# Designing an antibody Fv against a Micrococcaceae peroxiredoxin

The target is a thioredoxin-dependent peroxiredoxin from Micrococcaceae.

Target sequence: MGSLIPAVSLPNQFGEPVSLEGIGAARAFVVFYPFAFSRVCTGELAALERMRPTLEASGVSLHGISVDHKHALRAYATEQGIGFDLLADFWPHGEVARAFGCFDEDHGRALRSTFLLAGGEVVDHFSSGIGEPRSGQDYLDAVARLSP

Starting Fv, numbered sequentially along each chain: VH: DVQLQESGPSLVKPSQTLSLTCSVTGDSITSGSWSWIRKFPGNRLEYMGYVGRRGFKFYNPSLKSRISITRDTSKNQYYLDLNSVTTEDTATYYCANLKLDYWGQGTLVTVSA VL: DIVLTQSPATLSVTPGNSVSLSCRASQSTFPYIHWYQQKSHESPRLLIKANSERLSGIPSRFSGSGSGTDFTLSINSVETEDFGMYFCQQRNVLLATFGGGTKLEIK

Predicted starting complex, target first:
Amino acid sequence: MGSLIPAVSLPNQFGEPVSLEGIGAARAFVVFYPFAFSRVCTGELAALERMRPTLEASGVSLHGISVDHKHALRAYATEQGIGFDLLADFWPHGEVARAFGCFDEDHGRALRSTFLLAGGEVVDHFSSGIGEPRSGQDYLDAVARLSP
Amino acid sequence: DVQLQESGPSLVKPSQTLSLTCSVTGDSITSGSWSWIRKFPGNRLEYMGYVGRRGFKFYNPSLKSRISITRDTSKNQYYLDLNSVTTEDTATYYCANLKLDYWGQGTLVTVSA
Amino acid sequence: DIVLTQSPATLSVTPGNSVSLSCRASQSTFPYIHWYQQKSHESPRLLIKANSERLSGIPSRFSGSGSGTDFTLSINSVETEDFGMYFCQQRNVLLATFGGGTKLEIK
Repeated sequence: MGSLIPAVSLPNQFGEPVSLEGIGAARAFVVFYPFAFSRVCTGELAALERMRPTLEASGVSLHGISVDHKHALRAYATEQGIGFDLLADFWPHGEVARAFGCFDEDHGRALRSTFLLAGGEVVDHFSSGIGEPRSGQDYLDAVARLSP
Repeated sequence: DVQLQESGPSLVKPSQTLSLTCSVTGDSITSGSWSWIRKFPGNRLEYMGYVGRRGFKFYNPSLKSRISITRDTSKNQYYLDLNSVTTEDTATYYCANLKLDYWGQGTLVTVSA
Repeated sequence: DIVLTQSPATLSVTPGNSVSLSCRASQSTFPYIHWYQQKSHESPRLLIKANSERLSGIPSRFSGSGSGTDFTLSINSVETEDFGMYFCQQRNVLLATFGGGTKLEIK
């Protein structure tokens, strides 16, 4: 209970509960994005899937979070070949995005914010505008700052 | 045991920068994450922000353009700079670890012409 | 952001009696509340973390309970050393928020 990460679980695209506190105790990216199937989100998540083996070799897991329901996320992951967890912040709608300070109340969706979690706290954060993809280099730079 | 001690001026004039130092003993500053908190007259507590183990910085949005938290690992100290202060910034300022279970004794800073 | 509402603002009690202090959160996303005591001219002291986990050295007359949005700090058989301010705090990913406090004073 010394974690600063919310003690909540979200279902992944398979309906399996994923503990945010649990992944935050290790080393994990939490990648907020507005909606499945949008062009910008799809491009970003595809790039992250290509990077996933490199990040996982460095001990960092990937978790996407949007307000989409788990069934939509399952179809999305299958269509796009995404092998990392997509977590459904569907109900209460966007409540985890609010907890991270990255929920857009006017449009009912997450902003493009990425958090690097380690040791029960946020150790890096970066974001982009709603129409701008986050850079793959930003993920690599955050991991480089994390290493001893 | 970790100990934290605030130091700095007790009086600052409006429009100036409030600058405080927190000295950390009993642990390396790079092994933890370190916060600033203030208590206004009337007992309202406000979390101001933190600097993380690896240099990540978070600032309360209410202070975003005015606040800077930095550290000096060679002195085992971290710092608060709050720019463009007004009398509404009069408060007791505390340093603390990120988990808020170790606190300094607090230092009253009065902003007055 | 999460708003923490503490009630009552002031609670007058005769030593030896028991009291309960209330903290209500505006949302249930962060179900863990931490409780602090602050006496005059002292820094805040963490009493209870994560709703009910009493820190080492805190007297057993202090206990915490609650879940969801409603949380309570209970003090059984209040002692004169217990008078002062009590704050609840929710731990957030980035931003910590505090309740407005309850002043516990002698009746």

All structures and binding effects described here are computed rather than measured.

## 1. Heavy-chain K99Y and light-chain F30I

Making heavy-chain K99Y and light-chain F30I together gives a variant far superior to the starting design by the score. In CDR-H3, heavy-chain Lys99 touches only target Gly2, whereas tyrosine lies along target Met1, Gly2, Ser3 and Leu4. In CDR-L1, light-chain Ile30 keeps the phenylalanine's contacts with target Pro6 and Ala99 and adds target Val8 and Glu95.

A flat ring plausibly gives the target's N-terminus a better resting surface than a flexible lysine, and the branched isoleucine may fit more closely between loop and helix. Neither replacement is tested alone, so the gain belongs to the pair. Both carry forward in the incumbent, the best design so far.

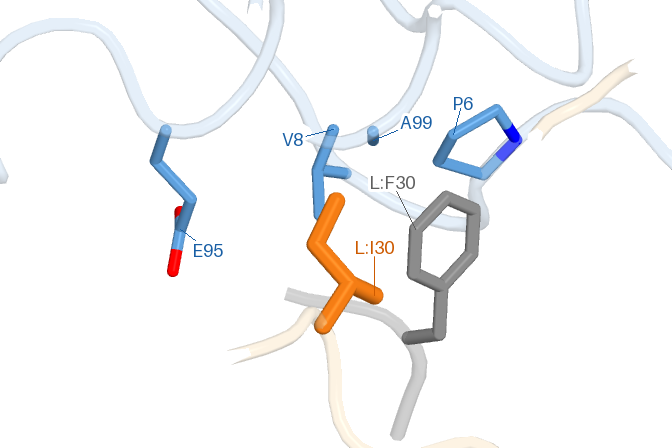
Light-chain F30I, with the old side chain in gray, the new one in orange, and target Pro6, Val8, Glu95 and Ala99 in blue. Throughout, dashed lines are the polar contacts of just the one model drawn; some don't hold up in repeat predictions, and the text doesn't count them.

## 2. Heavy-chain F56R

Heavy-chain F56R is expected to hurt badly. In the incumbent, this CDR-H2 phenylalanine rests against a target strand, covering Val122, Val123, Asp124 and His125. With arginine, the Fv has no reliable modelled placement on the target. Arginine might look like a good partner for target Asp124, but the result suggests that a broad nonpolar face matters more here.

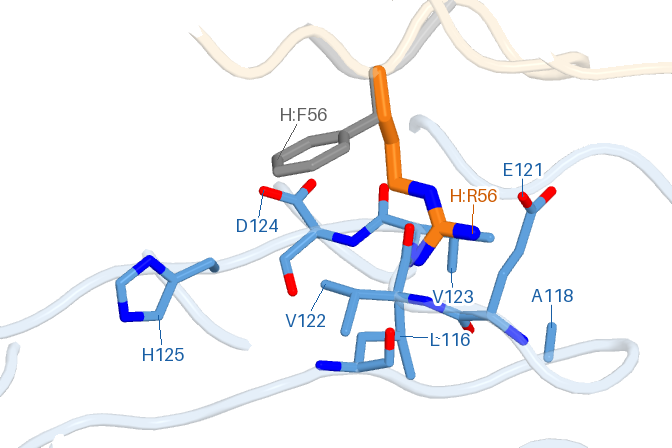
Heavy-chain F56R laid onto the earlier design's pose, near target Glu121 through His125.

## 3. Heavy-chain S33M and F56I

The variant combining heavy-chain S33M and F56I is far inferior to the incumbent by the score. Heavy-chain Ser33, in CDR-H1, hydrogen bonds to target Glu121, and methionine has no hydroxyl to do that job. Isoleucine keeps heavy-chain position 56 hydrophobic but gives up the flat ring. The predicted complex is too uncertain to supply new contacts, and either replacement, or both, could be responsible.

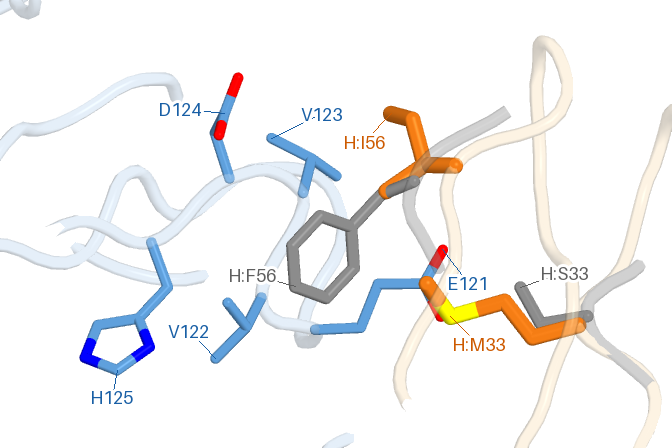
Heavy-chain S33M and F56I superimposed on the earlier design's pose, with target Glu121 through His125.

## 4. Heavy-chain R53Y and L98R

Together, heavy-chain R53Y and L98R are expected to hurt a great deal. The incumbent's Arg53, in CDR-H2, forms a salt bridge with target Glu121 and a hydrogen bond to the backbone of target Gly119. Its Leu98, in CDR-H3, leans on target Leu4 and Glu121.

No dependable binding arrangement emerges for the variant. Tyrosine cannot supply the salt bridge, and the new arginine would put a charge beside the target's nonpolar Leu4. Both are plausible costs, but they cannot be separated here.

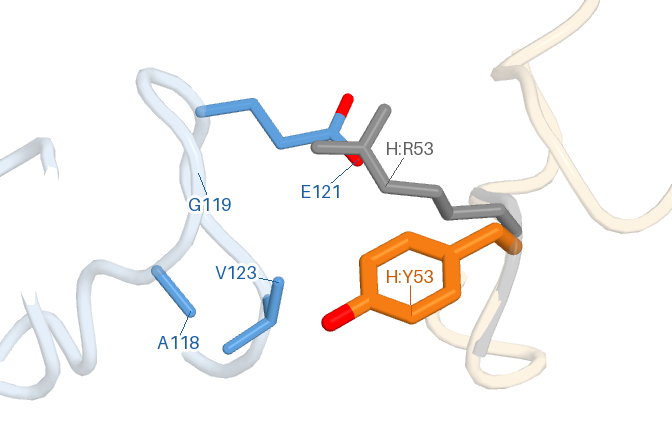
Heavy-chain R53Y placed in the earlier design's pose, beside target Ala118, Gly119, Glu121 and Val123.

## 5. Heavy-chain Y50R and light-chain Y32F

Heavy-chain Y50R with light-chain Y32F is inferior by the score, and by a wide margin. Heavy-chain Tyr50, in CDR-H2, hydrogen bonds to the backbone of target Val122, while light-chain Tyr32, in CDR-L1, only grazes target Ala7. The variant cannot be positioned with confidence. Disrupting the backbone hydrogen bond is a reasonable suspect, though the light-chain replacement may also contribute. The first variant remains the incumbent.

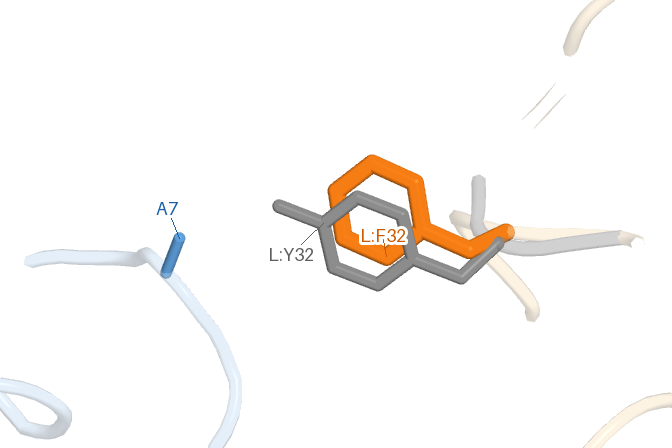
Light-chain Y32F overlaid on the earlier design's pose, next to target Ala7.

## 6. Light-chain I33T

Light-chain I33T is expected to help. Neither isoleucine nor threonine makes a consistent target contact from this CDR-L1 position, and elsewhere light-chain Lys49 loses its contact with target Met1. The contacts do not explain the gain, although a smaller side chain could alter how the loop sits. The threonine joins the incumbent.

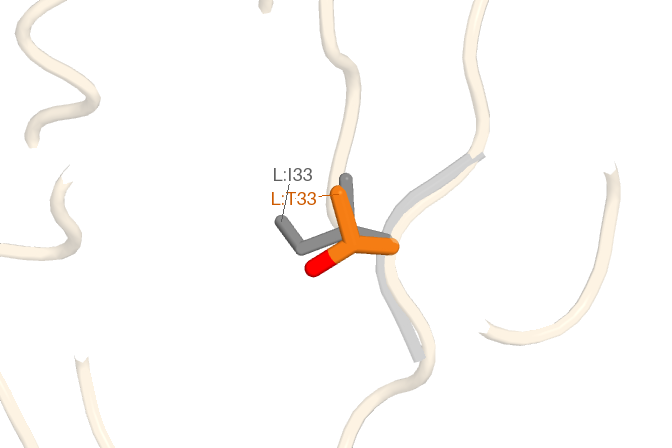
Light-chain I33T, with no target residue close enough to draw.

## 7. Heavy-chain Y99R

By the score, heavy-chain Y99R is inferior to the updated incumbent. There, the tyrosine sits against target Met1, Ser3 and Leu4. Arginine contacts target Met1 and Gly2 and hydrogen bonds to the latter's backbone, while light-chain Val93 picks up target Pro6. These additions apparently do not repay the loss of ring packing on target Ser3 and Leu4, so the tyrosine stays.

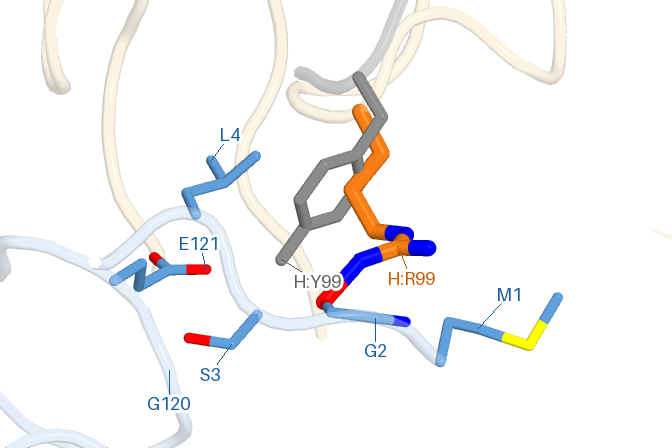
Heavy-chain Y99R with target Met1 through Leu4, Gly120 and Glu121.

## 8. Heavy-chain R54H

The heavy-chain R54H variant is superior by the score. The original CDR-H2 arginine touches target Leu146 but also sits near target Arg27, bringing positive charges together. Histidine keeps the contact with target Leu146 and adds target Val123. Being shorter and mostly uncharged at neutral pH, it probably eases the repulsion while offering a ring to these nonpolar neighbors. This variant becomes the incumbent.

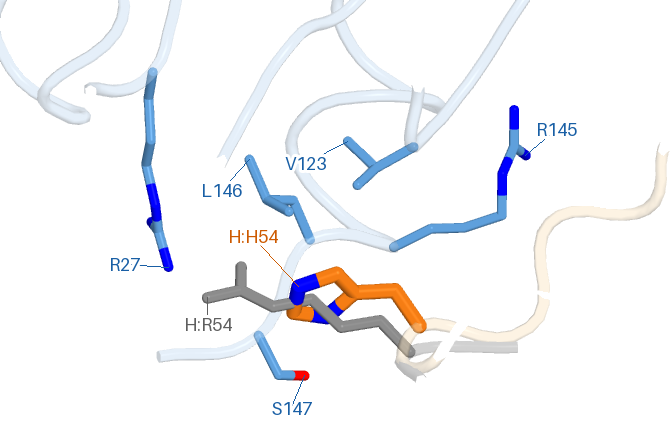
Heavy-chain R54H among target Arg27, Val123, Arg145, Leu146 and Ser147.

## 9. Light-chain P31L

Light-chain P31L, in CDR-L1, is expected to help. Proline has no lasting contact with the target, whereas leucine reaches target Ala99, a small nonpolar residue on a helix. Light-chain Tyr32 meanwhile loses its packing against target Ala7. The new hydrophobic contact may outweigh that loss, and removing proline may also let the loop adjust. The leucine is carried forward.

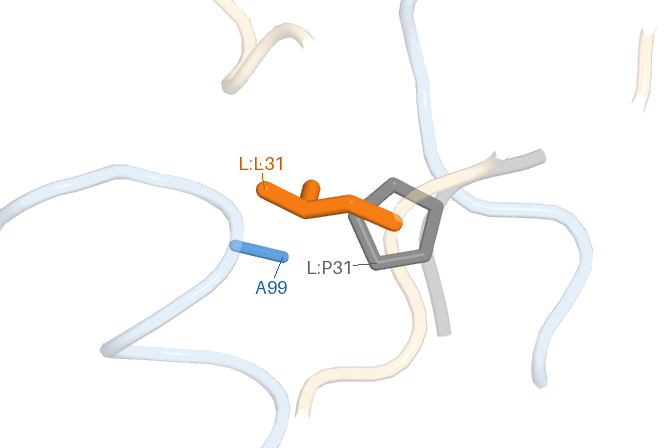
Light-chain P31L beside target Ala99.

## 10. Heavy-chain S33Y

With heavy-chain S33Y, the design is far inferior by the score. Locally the replacement looks attractive: tyrosine hydrogen bonds to target Glu121 as serine does and also presses against it, and light-chain Asn92 gains a contact with target Gly101.

The losses appear among its neighbors. Heavy-chain Tyr50 loses its hydrogen bond to the backbone of target Val122, heavy-chain His54 leaves target Val123, and heavy-chain Leu98 leaves target Glu121. The bulky ring likely displaces the target strand from its other partners. The incumbent keeps serine.

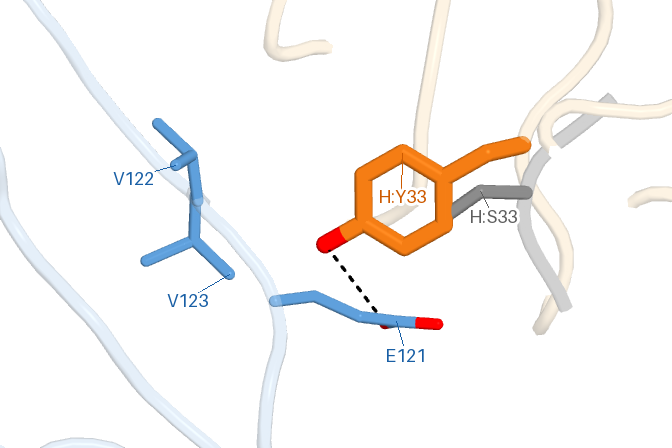
Heavy-chain S33Y with target Glu121, Val122 and Val123.

## 11. Light-chain L55V

Light-chain L55V leaves the score about level. Neither side chain engages the target consistently from this CDR-L2 position, which fits a conservative replacement having little effect. The leucine is retained.

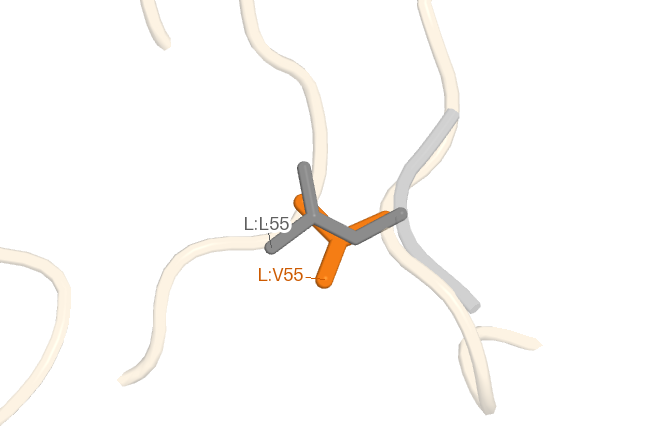
Light-chain L55V, with no target residue near enough to be shown.

## 12. Light-chain N92F

The replacement N92F in the light chain is expected to hurt. This CDR-L3 asparagine only brushes target Arg98, Ala99, Phe100 and Gly101. Phenylalanine makes firmer contact with target Arg98 and Ala99, but the adjacent light-chain Val93 loses target Phe115. The ring may shift the loop at the expense of a more useful hydrophobic contact, and it is not adopted.

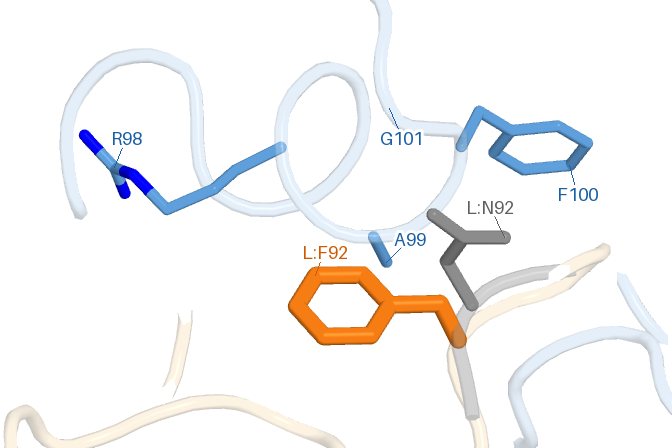
Light-chain N92F alongside target Arg98 through Gly101.

## 13. Heavy-chain G52R and Y99N

Pairing heavy-chain G52R with Y99N is expected to hurt severely. In CDR-H2, heavy-chain Gly52 has no regular target contact, while arginine touches target Val122 and hydrogen bonds to its backbone. Heavy-chain Tyr99 covers target Met1 through Leu4 and hydrogen bonds to the target Gly2 backbone, but asparagine merely skims that segment.

Light-chain Asn92 gains target Ala99 and Gly101. However, heavy-chain Ser33 and Tyr50 lose their hydrogen bonds to the target, and heavy-chain His54 loses target Leu146. Crowding at the strand and poorer coverage of the N-terminus could both contribute. Neither replacement is kept.

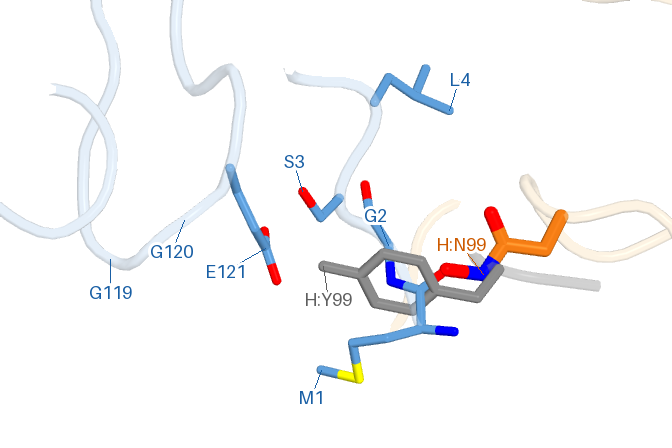
Heavy-chain Y99N with target Met1 through Leu4 and Gly119 through Glu121.

## 14. Heavy-chain D101E

Heavy-chain D101E is expected to make little difference. The CDR-H3 aspartate has no persistent target contact, and the longer glutamate just reaches target Met1. Light-chain Asn92 also gains a contact with target Ala99. With the charge unchanged, these adjustments seem too minor to matter, and the incumbent stands.

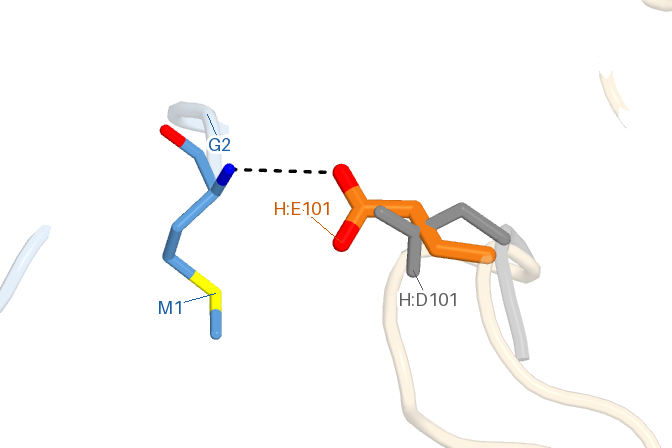
Heavy-chain D101E near target Met1 and Gly2.

## 15. Heavy-chain F56R

Applied to the present incumbent, heavy-chain F56R is again far inferior by the score. Phenylalanine still spans target Val122 through His125, and the arginine variant again yields no trustworthy complex. Nearby heavy-chain Arg54 is now histidine, so repulsion between those binder arginines is unlikely to be the whole explanation for variant 2. Loss of the ring's packing fits both results.

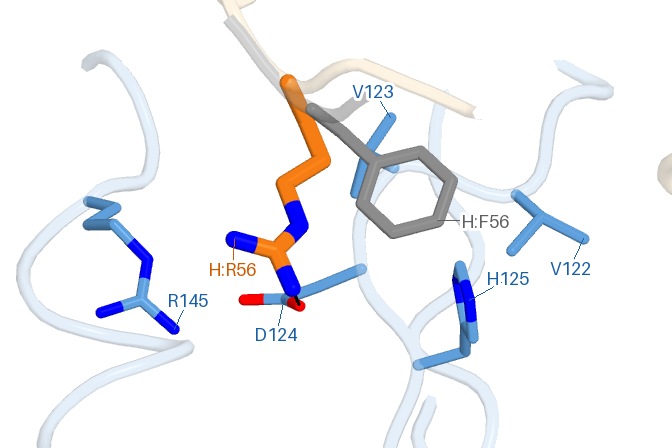
Heavy-chain F56R with target Val122 through His125 and Arg145.

## The final design and what the predictions favor

The best design overall is variant 9, which carries heavy-chain R54H and K99Y with light-chain F30I, P31L and I33T. It is far superior to the start by the score, and its interface is predicted with confidence.

Final sequence: VH: DVQLQESGPSLVKPSQTLSLTCSVTGDSITSGSWSWIRKFPGNRLEYMGYVGRHGFKFYNPSLKSRISITRDTSKNQYYLDLNSVTTEDTATYYCANLYLDYWGQGTLVTVSA VL: DIVLTQSPATLSVTPGNSVSLSCRASQSTILYTHWYQQKSHESPRLLIKANSERLSGIPSRFSGSGSGTDFTLSINSVETEDFGMYFCQQRNVLLATFGGGTKLEIK

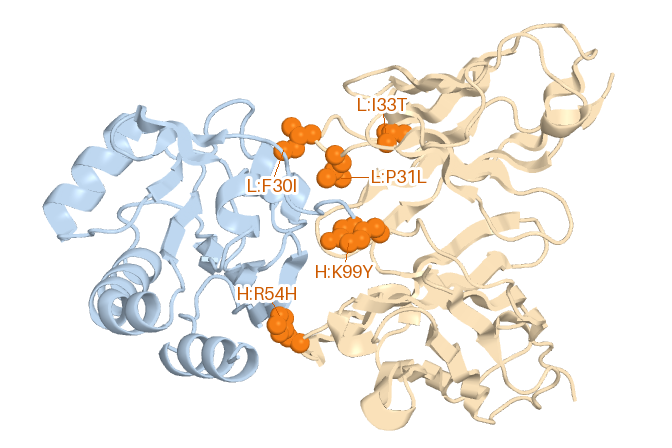
The whole final complex, with the target in pale blue, the binder in pale orange, and side chains that differ from the start as orange spheres.

Along the target strand from Glu121 to His125, the predictions favor precise polar contacts flanked by nonpolar packing. Target Glu121 takes a small hydroxyl side chain from heavy-chain Ser33 and a positive charge from heavy-chain Arg53, while heavy-chain Tyr50 hydrogen bonds to the target Val122 backbone. Those last two binder residues are replaced only in pairs of edits, so their individual importance is less certain. The packing comes from aromatic heavy-chain Phe56, mostly neutral heavy-chain His54, and aliphatic light-chain Val93 and Leu94, both of which also meet target Phe115.

At the target's N-terminus, the predictions favor tyrosine at heavy-chain position 99, with heavy-chain Leu98 and light-chain Arg91 against target Leu4. Around target Ala99, they favor aliphatic side chains at light-chain positions 30 and 31, while light-chain Gln27 hydrogen bonds to target Arg98.

They disfavor arginine at heavy-chain positions 54, 56 and 99, and bulky rings at heavy-chain position 33 or light-chain position 92, where a new local contact comes at the cost of contacts that neighboring residues already make.